# Mutating a minibinder against a winged helix-turn-helix regulator

A histidine, able both to hydrogen-bond and to pack against nonpolar side chains, sits on a helix of the target, a winged helix-turn-helix transcriptional regulator from Micrococcaceae. Beside it lie an alanine and a valine, with charged residues farther out. No binder described here was made or assayed; all structures and binding effects are predictions.

Target: MRRAPQGADWAPCNGRRWPDESGRPAAGRVPPGAAGRSACCDFAHKGLTVHESSRQAAINGSQVDLTRTQFDILLVLMENGRTVQTKADLVRRLRNEPYSTNSYVSPGEERAVEVHLGNLRKRLGDSSRNPRWIETVRGVGYRMTQ

Starting minibinder: QRYYENSPDFKRFASRLAYHFGLSEKEAKLAAIFTHEHSGLSLEELAKAKTIEDVFNSFLDGMLRNPGNPEMEKIAKKMFKKYDEWKASQ

A model of the two together, with the target as the first chain:
């Protein structure tokens, strides 16, 4: 069985334009150091797409309206793929702190992330019990599904 | 503030905070001011939040962007209790 390419589901919009284009942006866009290079999205997974600069999310090409916080959480998860993000990691990212920061995060703030994550799932039509996109790693945090 | 007292959108958001979470008028106004100051949402956008989930999300946006506010942590504790009760009733 051929191993699935690492990050194939986390590649540019539709997954077909990256990295097989050897790093050249299709529309003269900046090469994707940390993000995708698609004209229509930076990350894609099972039909869910996210484009950071336009702050657009879509499911199978149909735009999904997310709040600012919902979008930011989704973006952090999608750019980190299978790497688990703790509630504290998500709070720090929402504060625009570097990933290496270990600033204090209160239980109330972690609960706030839980509530926002649940509402994000609802807006996507996802579920925690049988997730299509967002997996809970019990006792640790959240990541994108396989 | 007179700006907030003359805003129908502010009053509507504050009333929904009070209604959904059993907050006093004072607590609801403080939470609504905090939310407007820190969430990045306009009063018009806040007034569109009708459900307990949307109203709570707006307040929590403020909390996540203004950490370490003891007064809002205290109000949030009350709101989490009501939110958990509502979730259990669904």
């Amino acid at each position: 069985m051929r191993r699935a390419p690492q990050g194939a589901d986390w590649a540019p919009c539709n997954g077909r334009r990256w990295p097989d284009e050897s790093g050249r942006p299709a529309a003269g866009r900046v090469p994707p150091g940390a993000a995708g290079r698609s004209a229509c999205c930076d990350f894609a997974h099972k039909g869910l797409t996210v484009h950071e600069s336009s702050r657009q999310a879509a499911i199978n090409g149909s735009q999904v309206d997310l709040t600012r916080t919902q979008f930011d959480i989704l973006l952090v998860l999608m750019e980190n793929g299978r790497t688990v993000q703790t509630k504290a990691d998500l709070v720090r990212r929402l504060r625009n702190e570097p990933y290496s920061t270990n600033s204090y995060v209160s239980p109330g703030e972690e609960r706030a992330v839980e509530v926002h994550l649940g509402n994000l799932r609802k807006r996507l039509g996802d579920s925690s019990r049988n997730p299509r996109w967002i997996e809970t790693v019990r006792g640790v945090g959240y990541r994108m599904t396989q | 503030q007179r700006y907030y007292e003359n805003s129908p959108d502010f009053k509507r958001f504050a009333s929904r905070l009070a209604y959904h979470f059993g907050l006093s008028e004072k607590e609801a106004k403080l939470a609504a001011i905090f939310t407007h100051e820190h969430s990045g949402l306009s009063l018009e956008e806040l007034a569109k939040a009708k459900t307990i989930e949307d109203v709570f999300n707006s307040f929590l946006d403020g909390m996540l962007r203004n950490p370490g506010n003891p007064e809002m942590e205290k109000i949030a504790k009350k709101m989490f209790k009501k939110y958990d009760e509502w979730k259990a009733s669904q």

The starting design met this site mainly through helices 5 and 6. Each trial mutated the template, meaning the best design so far, and was judged against it. Below, R68, T69 and all residues numbered above 90 are the target's; the rest are the binder's.

## Trial 1: D to E at position 54, L to G at 60

On helix 5, D54 formed a salt bridge with R123, and L60 packed against A112, V115 and H116. Predicted binding worsened sharply, and no reliable pose emerged. Glycine has no side chain, so it probably left this nonpolar patch uncovered.

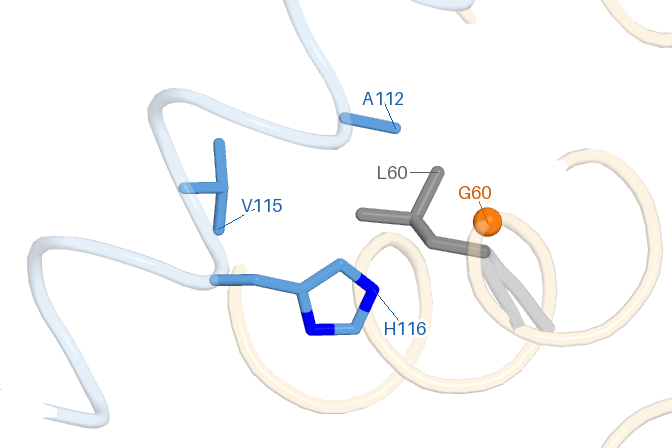
L to G at 60 near A112, V115 and H116, with old side chains gray, new ones orange and target residues blue. Here and below, any dashes link polar atoms that lie close in one sampled model; the text follows the consensus of the predictions, so the two can differ.

## Trial 2: D to E at position 54, L to D at 60, M to F at 63

Besides D54 and L60, this trial replaced M63, which grazed G108 and E109. With these mutations, the binder was expected to bind less avidly. E54 made no lasting contact, D60 hydrogen-bonded to H116 but left V115, and F63 packed on G108 and E109. Burying a charge at 60 may have outweighed any gain.

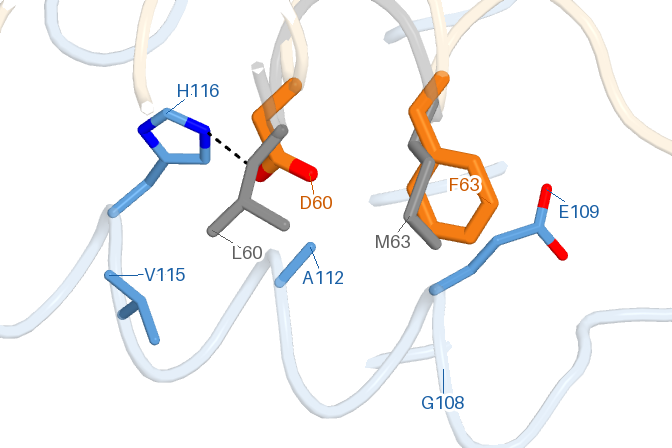
L to D at 60 and M to F at 63, with G108, E109, A112, V115 and H116.

## Trial 3: F to E at position 56, L to M at 64, F to I at 80, D to A at 84

F56 touched V115, and L64 lay against V91, E109 and A112. On helix 6, F80 covered G108 and R111, and D84 paired with R111. The modelled complex was far weaker, without a dependable pose. Lost packing and a lost salt bridge could both have contributed.

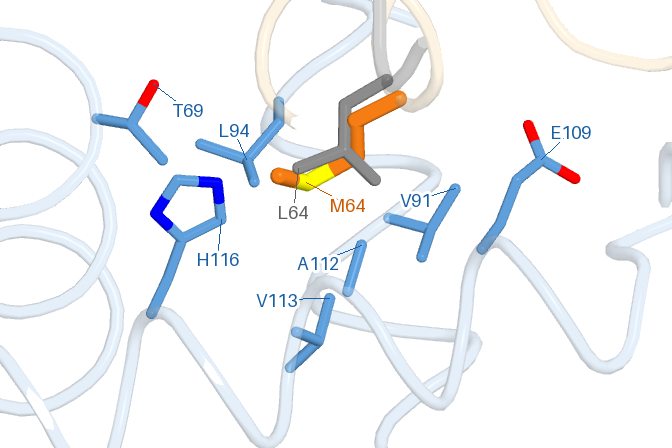
L to M at 64, with surroundings including V91, E109 and A112.

## Trial 4: H to F at position 36, K to L at 87

Neither H36 on helix 3 nor K87 on helix 6 had a steady target contact. Predicted binding improved, and this became the template. F36 stayed off the target and L87 only brushed R111. Elsewhere, S39's backbone hydrogen-bonded to R68 and N57 to H116, while E73 lost S106. Removing a positive charge near R111 may have helped, but the contacts leave the cause unclear.

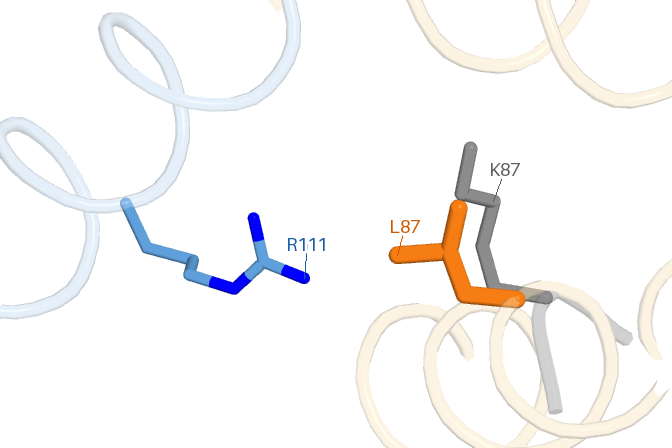
K to L at 87, beside R111.

## Trial 5: S to T at position 39, L to K at 60, D to N at 61, D to E at 84

Loop residue S39 reached R68, L60 covered the nonpolar patch, D61 hydrogen-bonded to T69 and H116, and D84 paired with R111. The mutant was predicted to bind far less avidly and had no trustworthy pose. A lysine on the nonpolar patch was one plausible cause.

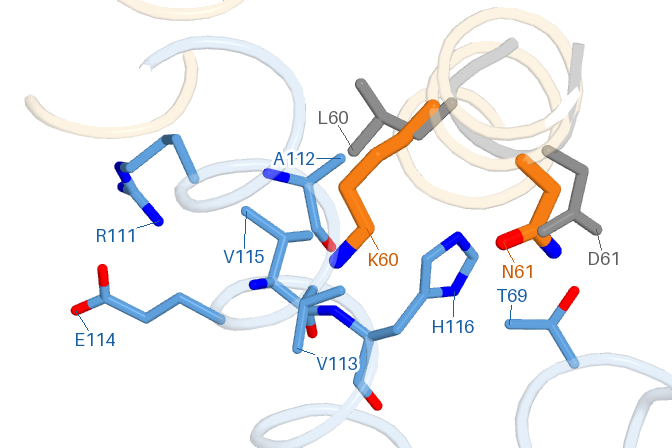
L to K at 60 and D to N at 61, overlaid on the earlier pose near T69, A112, V115 and H116.

## Trial 6: D to M at position 61, P to D at 67

D61 linked T69 and H116, while P67, in a loop, grazed E109. When both were replaced, the computed complex was much weaker, its pose uncertain. Methionine could hardly replace aspartate's hydrogen bonds, and D67 may have repelled E109.

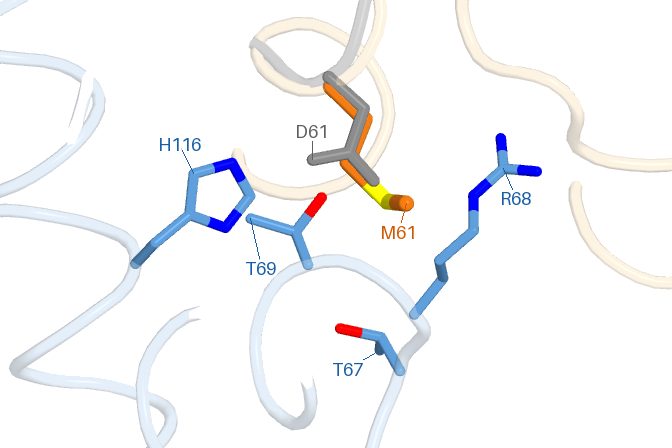
D to M at 61, overlaid on the earlier pose near R68, T69 and H116.

## Trial 7: D to E at position 61, L to M at 64, F to L at 80

D61 held T69 and H116, L64 lay against V91, E109 and A112, and F80 rested on R111. Predicted binding fell steeply, leaving no reliable pose. Each mutation kept its residue's general character, suggesting that length and shape mattered too.

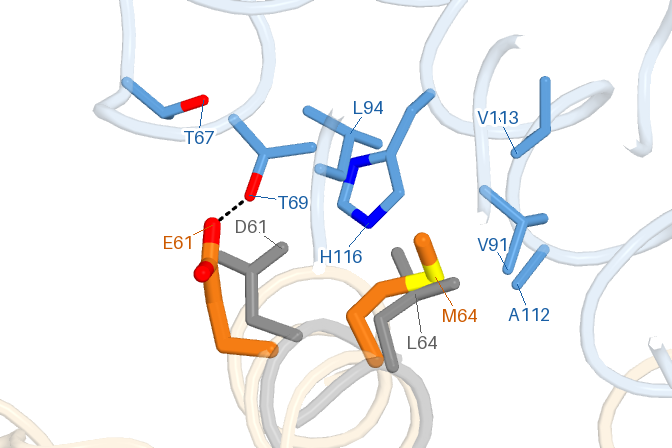
D to E at 61 and L to M at 64, near T69, V91, A112 and H116.

## Trial 8: F to L at position 56, N to S at 57, M to F at 63

F56 touched V115, N57 hydrogen-bonded to H116 and N119, and M63 had no steady partner. This binder was expected to bind far more avidly and became the template. L56 kept V115, S57 barely reached the target, and F63 packed on G108 and E109. E73 regained S106, while D54 lost R123. A flat ring plausibly suited the surface exposed at a glycine, although F63 had also appeared in the unsuccessful trial 2.

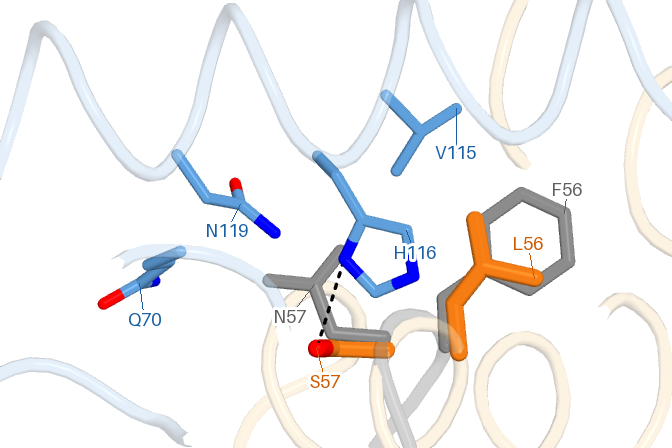
F to L at 56 and N to S at 57, near V115, H116 and N119.

## Trial 9: E to P at position 53, L to Q at 56, F to A at 80, Y to N at 83

E53 paired with K122, L56 and Y83 touched V115, and F80 now spanned G108, R111, A112 and V115. The modelled complex was far weaker. P53 lost the salt bridge, Q56 only grazed V115 and N119, and A80 kept just R111. N83 gained a hydrogen bond to N119, apparently too little to offset the thinner packing.

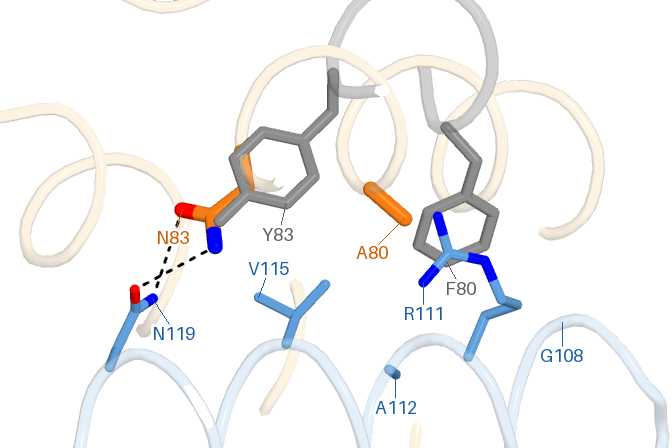
F to A at 80 and Y to N at 83, with G108, R111, A112, V115 and N119.

## Trial 10: F to L at position 63, Y to E at 83

F63 covered G108 and E109, and Y83 touched V115. Predicted binding worsened. L63 barely reached G108, and E83 exchanged V115 for a salt bridge with R111. The new charge pair seemingly did not repay the loss of both rings.

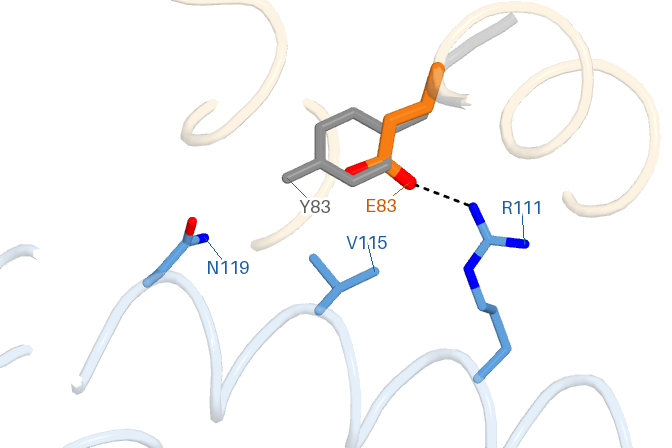
Y to E at 83, with R111, V115 and N119.

## Trial 11: L to Q at position 60, E to G at 73, F to G at 80, D to E at 84

L60 and F80 shared A112 and V115, E73 hydrogen-bonded to S106, and D84 paired with R111. Computed affinity dropped greatly, and no dependable pose was found. Besides removing contacts, the glycines may have loosened helix 6.

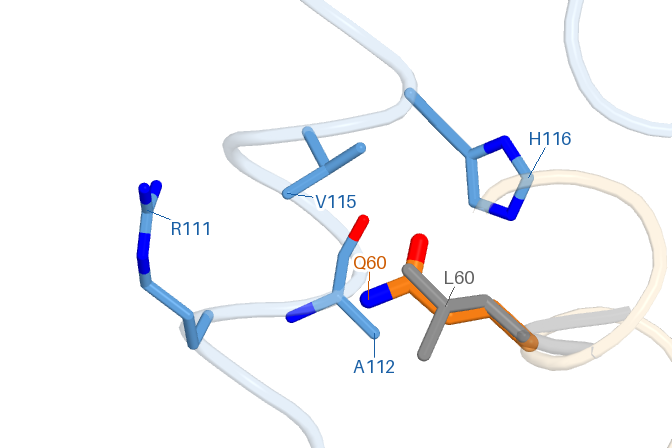
L to Q at 60, overlaid on the earlier pose near R111, A112, V115 and H116.

## Trial 12: F to N at position 63, R to W at 65, F to W at 80

F63 and F80 both lay against G108, while R65 touched the like-charged R68. With these replaced, the predicted complex was much weaker. The pose shifted, N63 lost contact, W65 packed on T69 and L94, and W80 no longer reached G108. The bulky tryptophans may have displaced the binder.

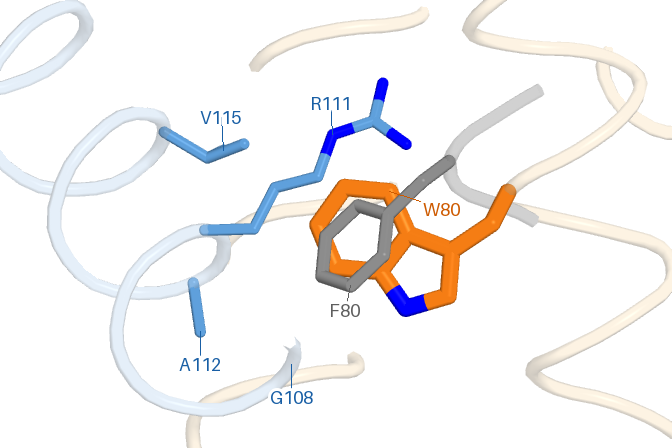
F to W at 80, with G108, R111, A112 and V115.

## Trial 13: L to Q at position 64, F to R at 80, D to N at 84

L64 and F80 flanked A112, and D84 paired with R111. Modelled binding worsened severely, with no trustworthy pose. The mutations probably made nonpolar contacts too polar and added repulsion near R111.

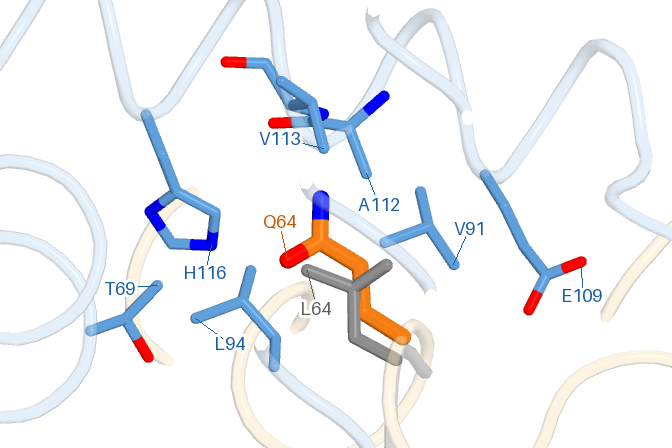
L to Q at 64, overlaid on the earlier pose near V91, L94, E109 and A112.

## Trial 14: A to G at position 47, R to K at 65, N to G at 66, F to Y at 80

A47 on helix 4 and loop residue N66 had no steady contacts, R65 touched R68, and F80 spanned G108 to V115. The binder was expected to bind more avidly and became the template. Y80 packed on G108, R111 and V115 and hydrogen-bonded to the backbone of G108 and A112. Neither new glycine held the target, and K65 only grazed T69, while R68 engaged E45 and G40's backbone. Both the added hydroxyl and reduced repulsion at R68 could have helped.

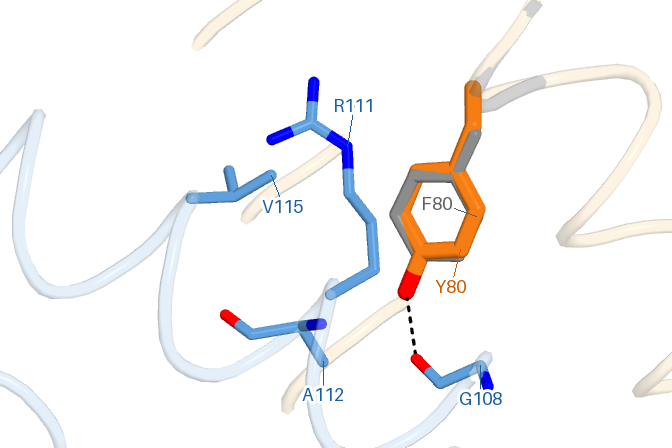
F to Y at 80, with G108, R111, A112 and V115.

## Trial 15: E to A at position 45, L to Y at 60

E45 formed a salt bridge with R68, and L60 covered A112, V115 and H116. The computed complex was far weaker. A45 lost contact and Y60 extended to R111, while the hydrogen bonds of G40 and Y80 vanished. The larger ring may have crowded Y80.

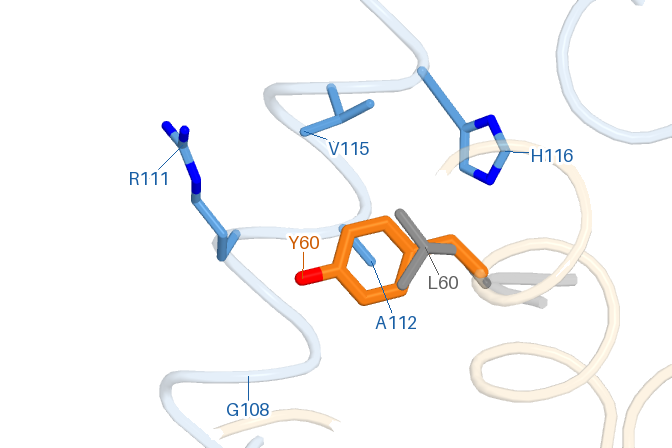
L to Y at 60, with G108, R111, A112, V115 and H116.

## Trial 16: L to V at position 60, F to Y at 63, D to Y at 84

L60 covered the nonpolar patch, F63 lay on G108 and E109, and D84 paired with R111. Predicted binding declined. V60 and Y63 kept the same partners, while Y84 packed on R111 and hydrogen-bonded to E114. Losing the salt bridge, or a looser fit from valine, might explain the decline.

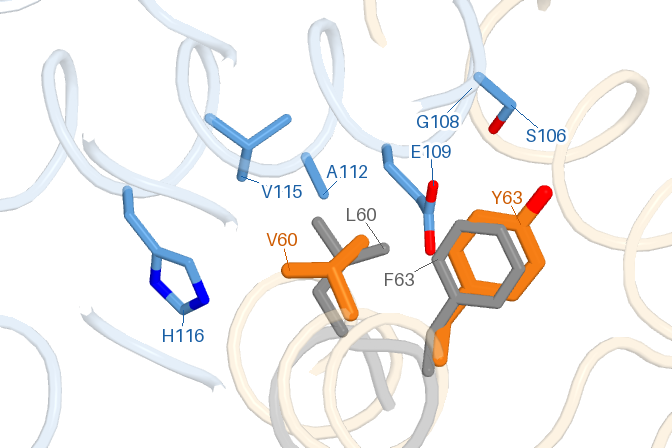
L to V at 60 and F to Y at 63, near G108, E109, A112, V115 and H116.

## Trial 17: L to K at position 41, A to M at 76, Y to M at 80

Loop residue L41 grazed R68, A76 on helix 6 had no steady contact, and Y80 hydrogen-bonded to the target's backbone. The mutant was expected to bind far less avidly. K41 lost contact, M76 packed on G108 and R111, and M80 on R111 and V115. The extra packing apparently could not replace tyrosine's ring and hydroxyl.

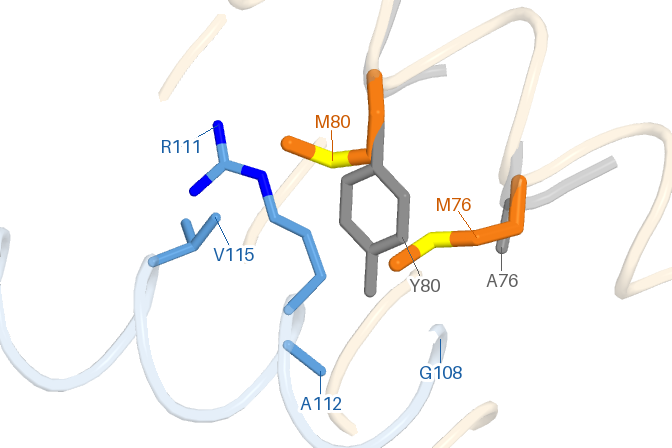
A to M at 76 and Y to M at 80, with G108, R111, A112 and V115.

## The final design

The best design came from trial 14 and also carried the mutations of trials 4 and 8. It was predicted to bind far better than the starting design, with a confidently modelled interface.

Final minibinder: QRYYENSPDFKRFASRLAYHFGLSEKEAKLAAIFTFEHSGLSLEELGKAKTIEDVLSSFLDGFLKGPGNPEMEKIAKKMYKKYDEWLASQ

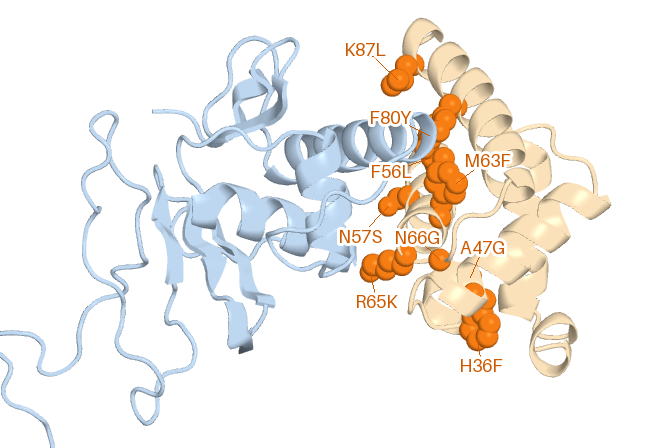
The final complex, with the target pale blue, the binder pale orange and side chains that differ from the start as orange spheres.

## What this target wants

Because mutations always came in groups, individual preferences remain inferences. The predictions favored leucine at 60 against A112, V115 and H116, leucine at 64 against V91 and A112, and aspartate at 61 linking T69 and H116. Every variant altering these positions fared worse.

Around that core, they favored phenylalanine at 63 over G108 and E109, tyrosine at 80 to pack and hydrogen-bond to the backbone, and L56 and Y83 against V115. At the rim, acidic E45, E53 and D84 matched the target's R68, K122 and R111.

The predictions disfavored charged, polar, very small or oversized replacements for the core leucines, losing the rings at 63 and 80, and trading nonpolar packing for an extra polar contact.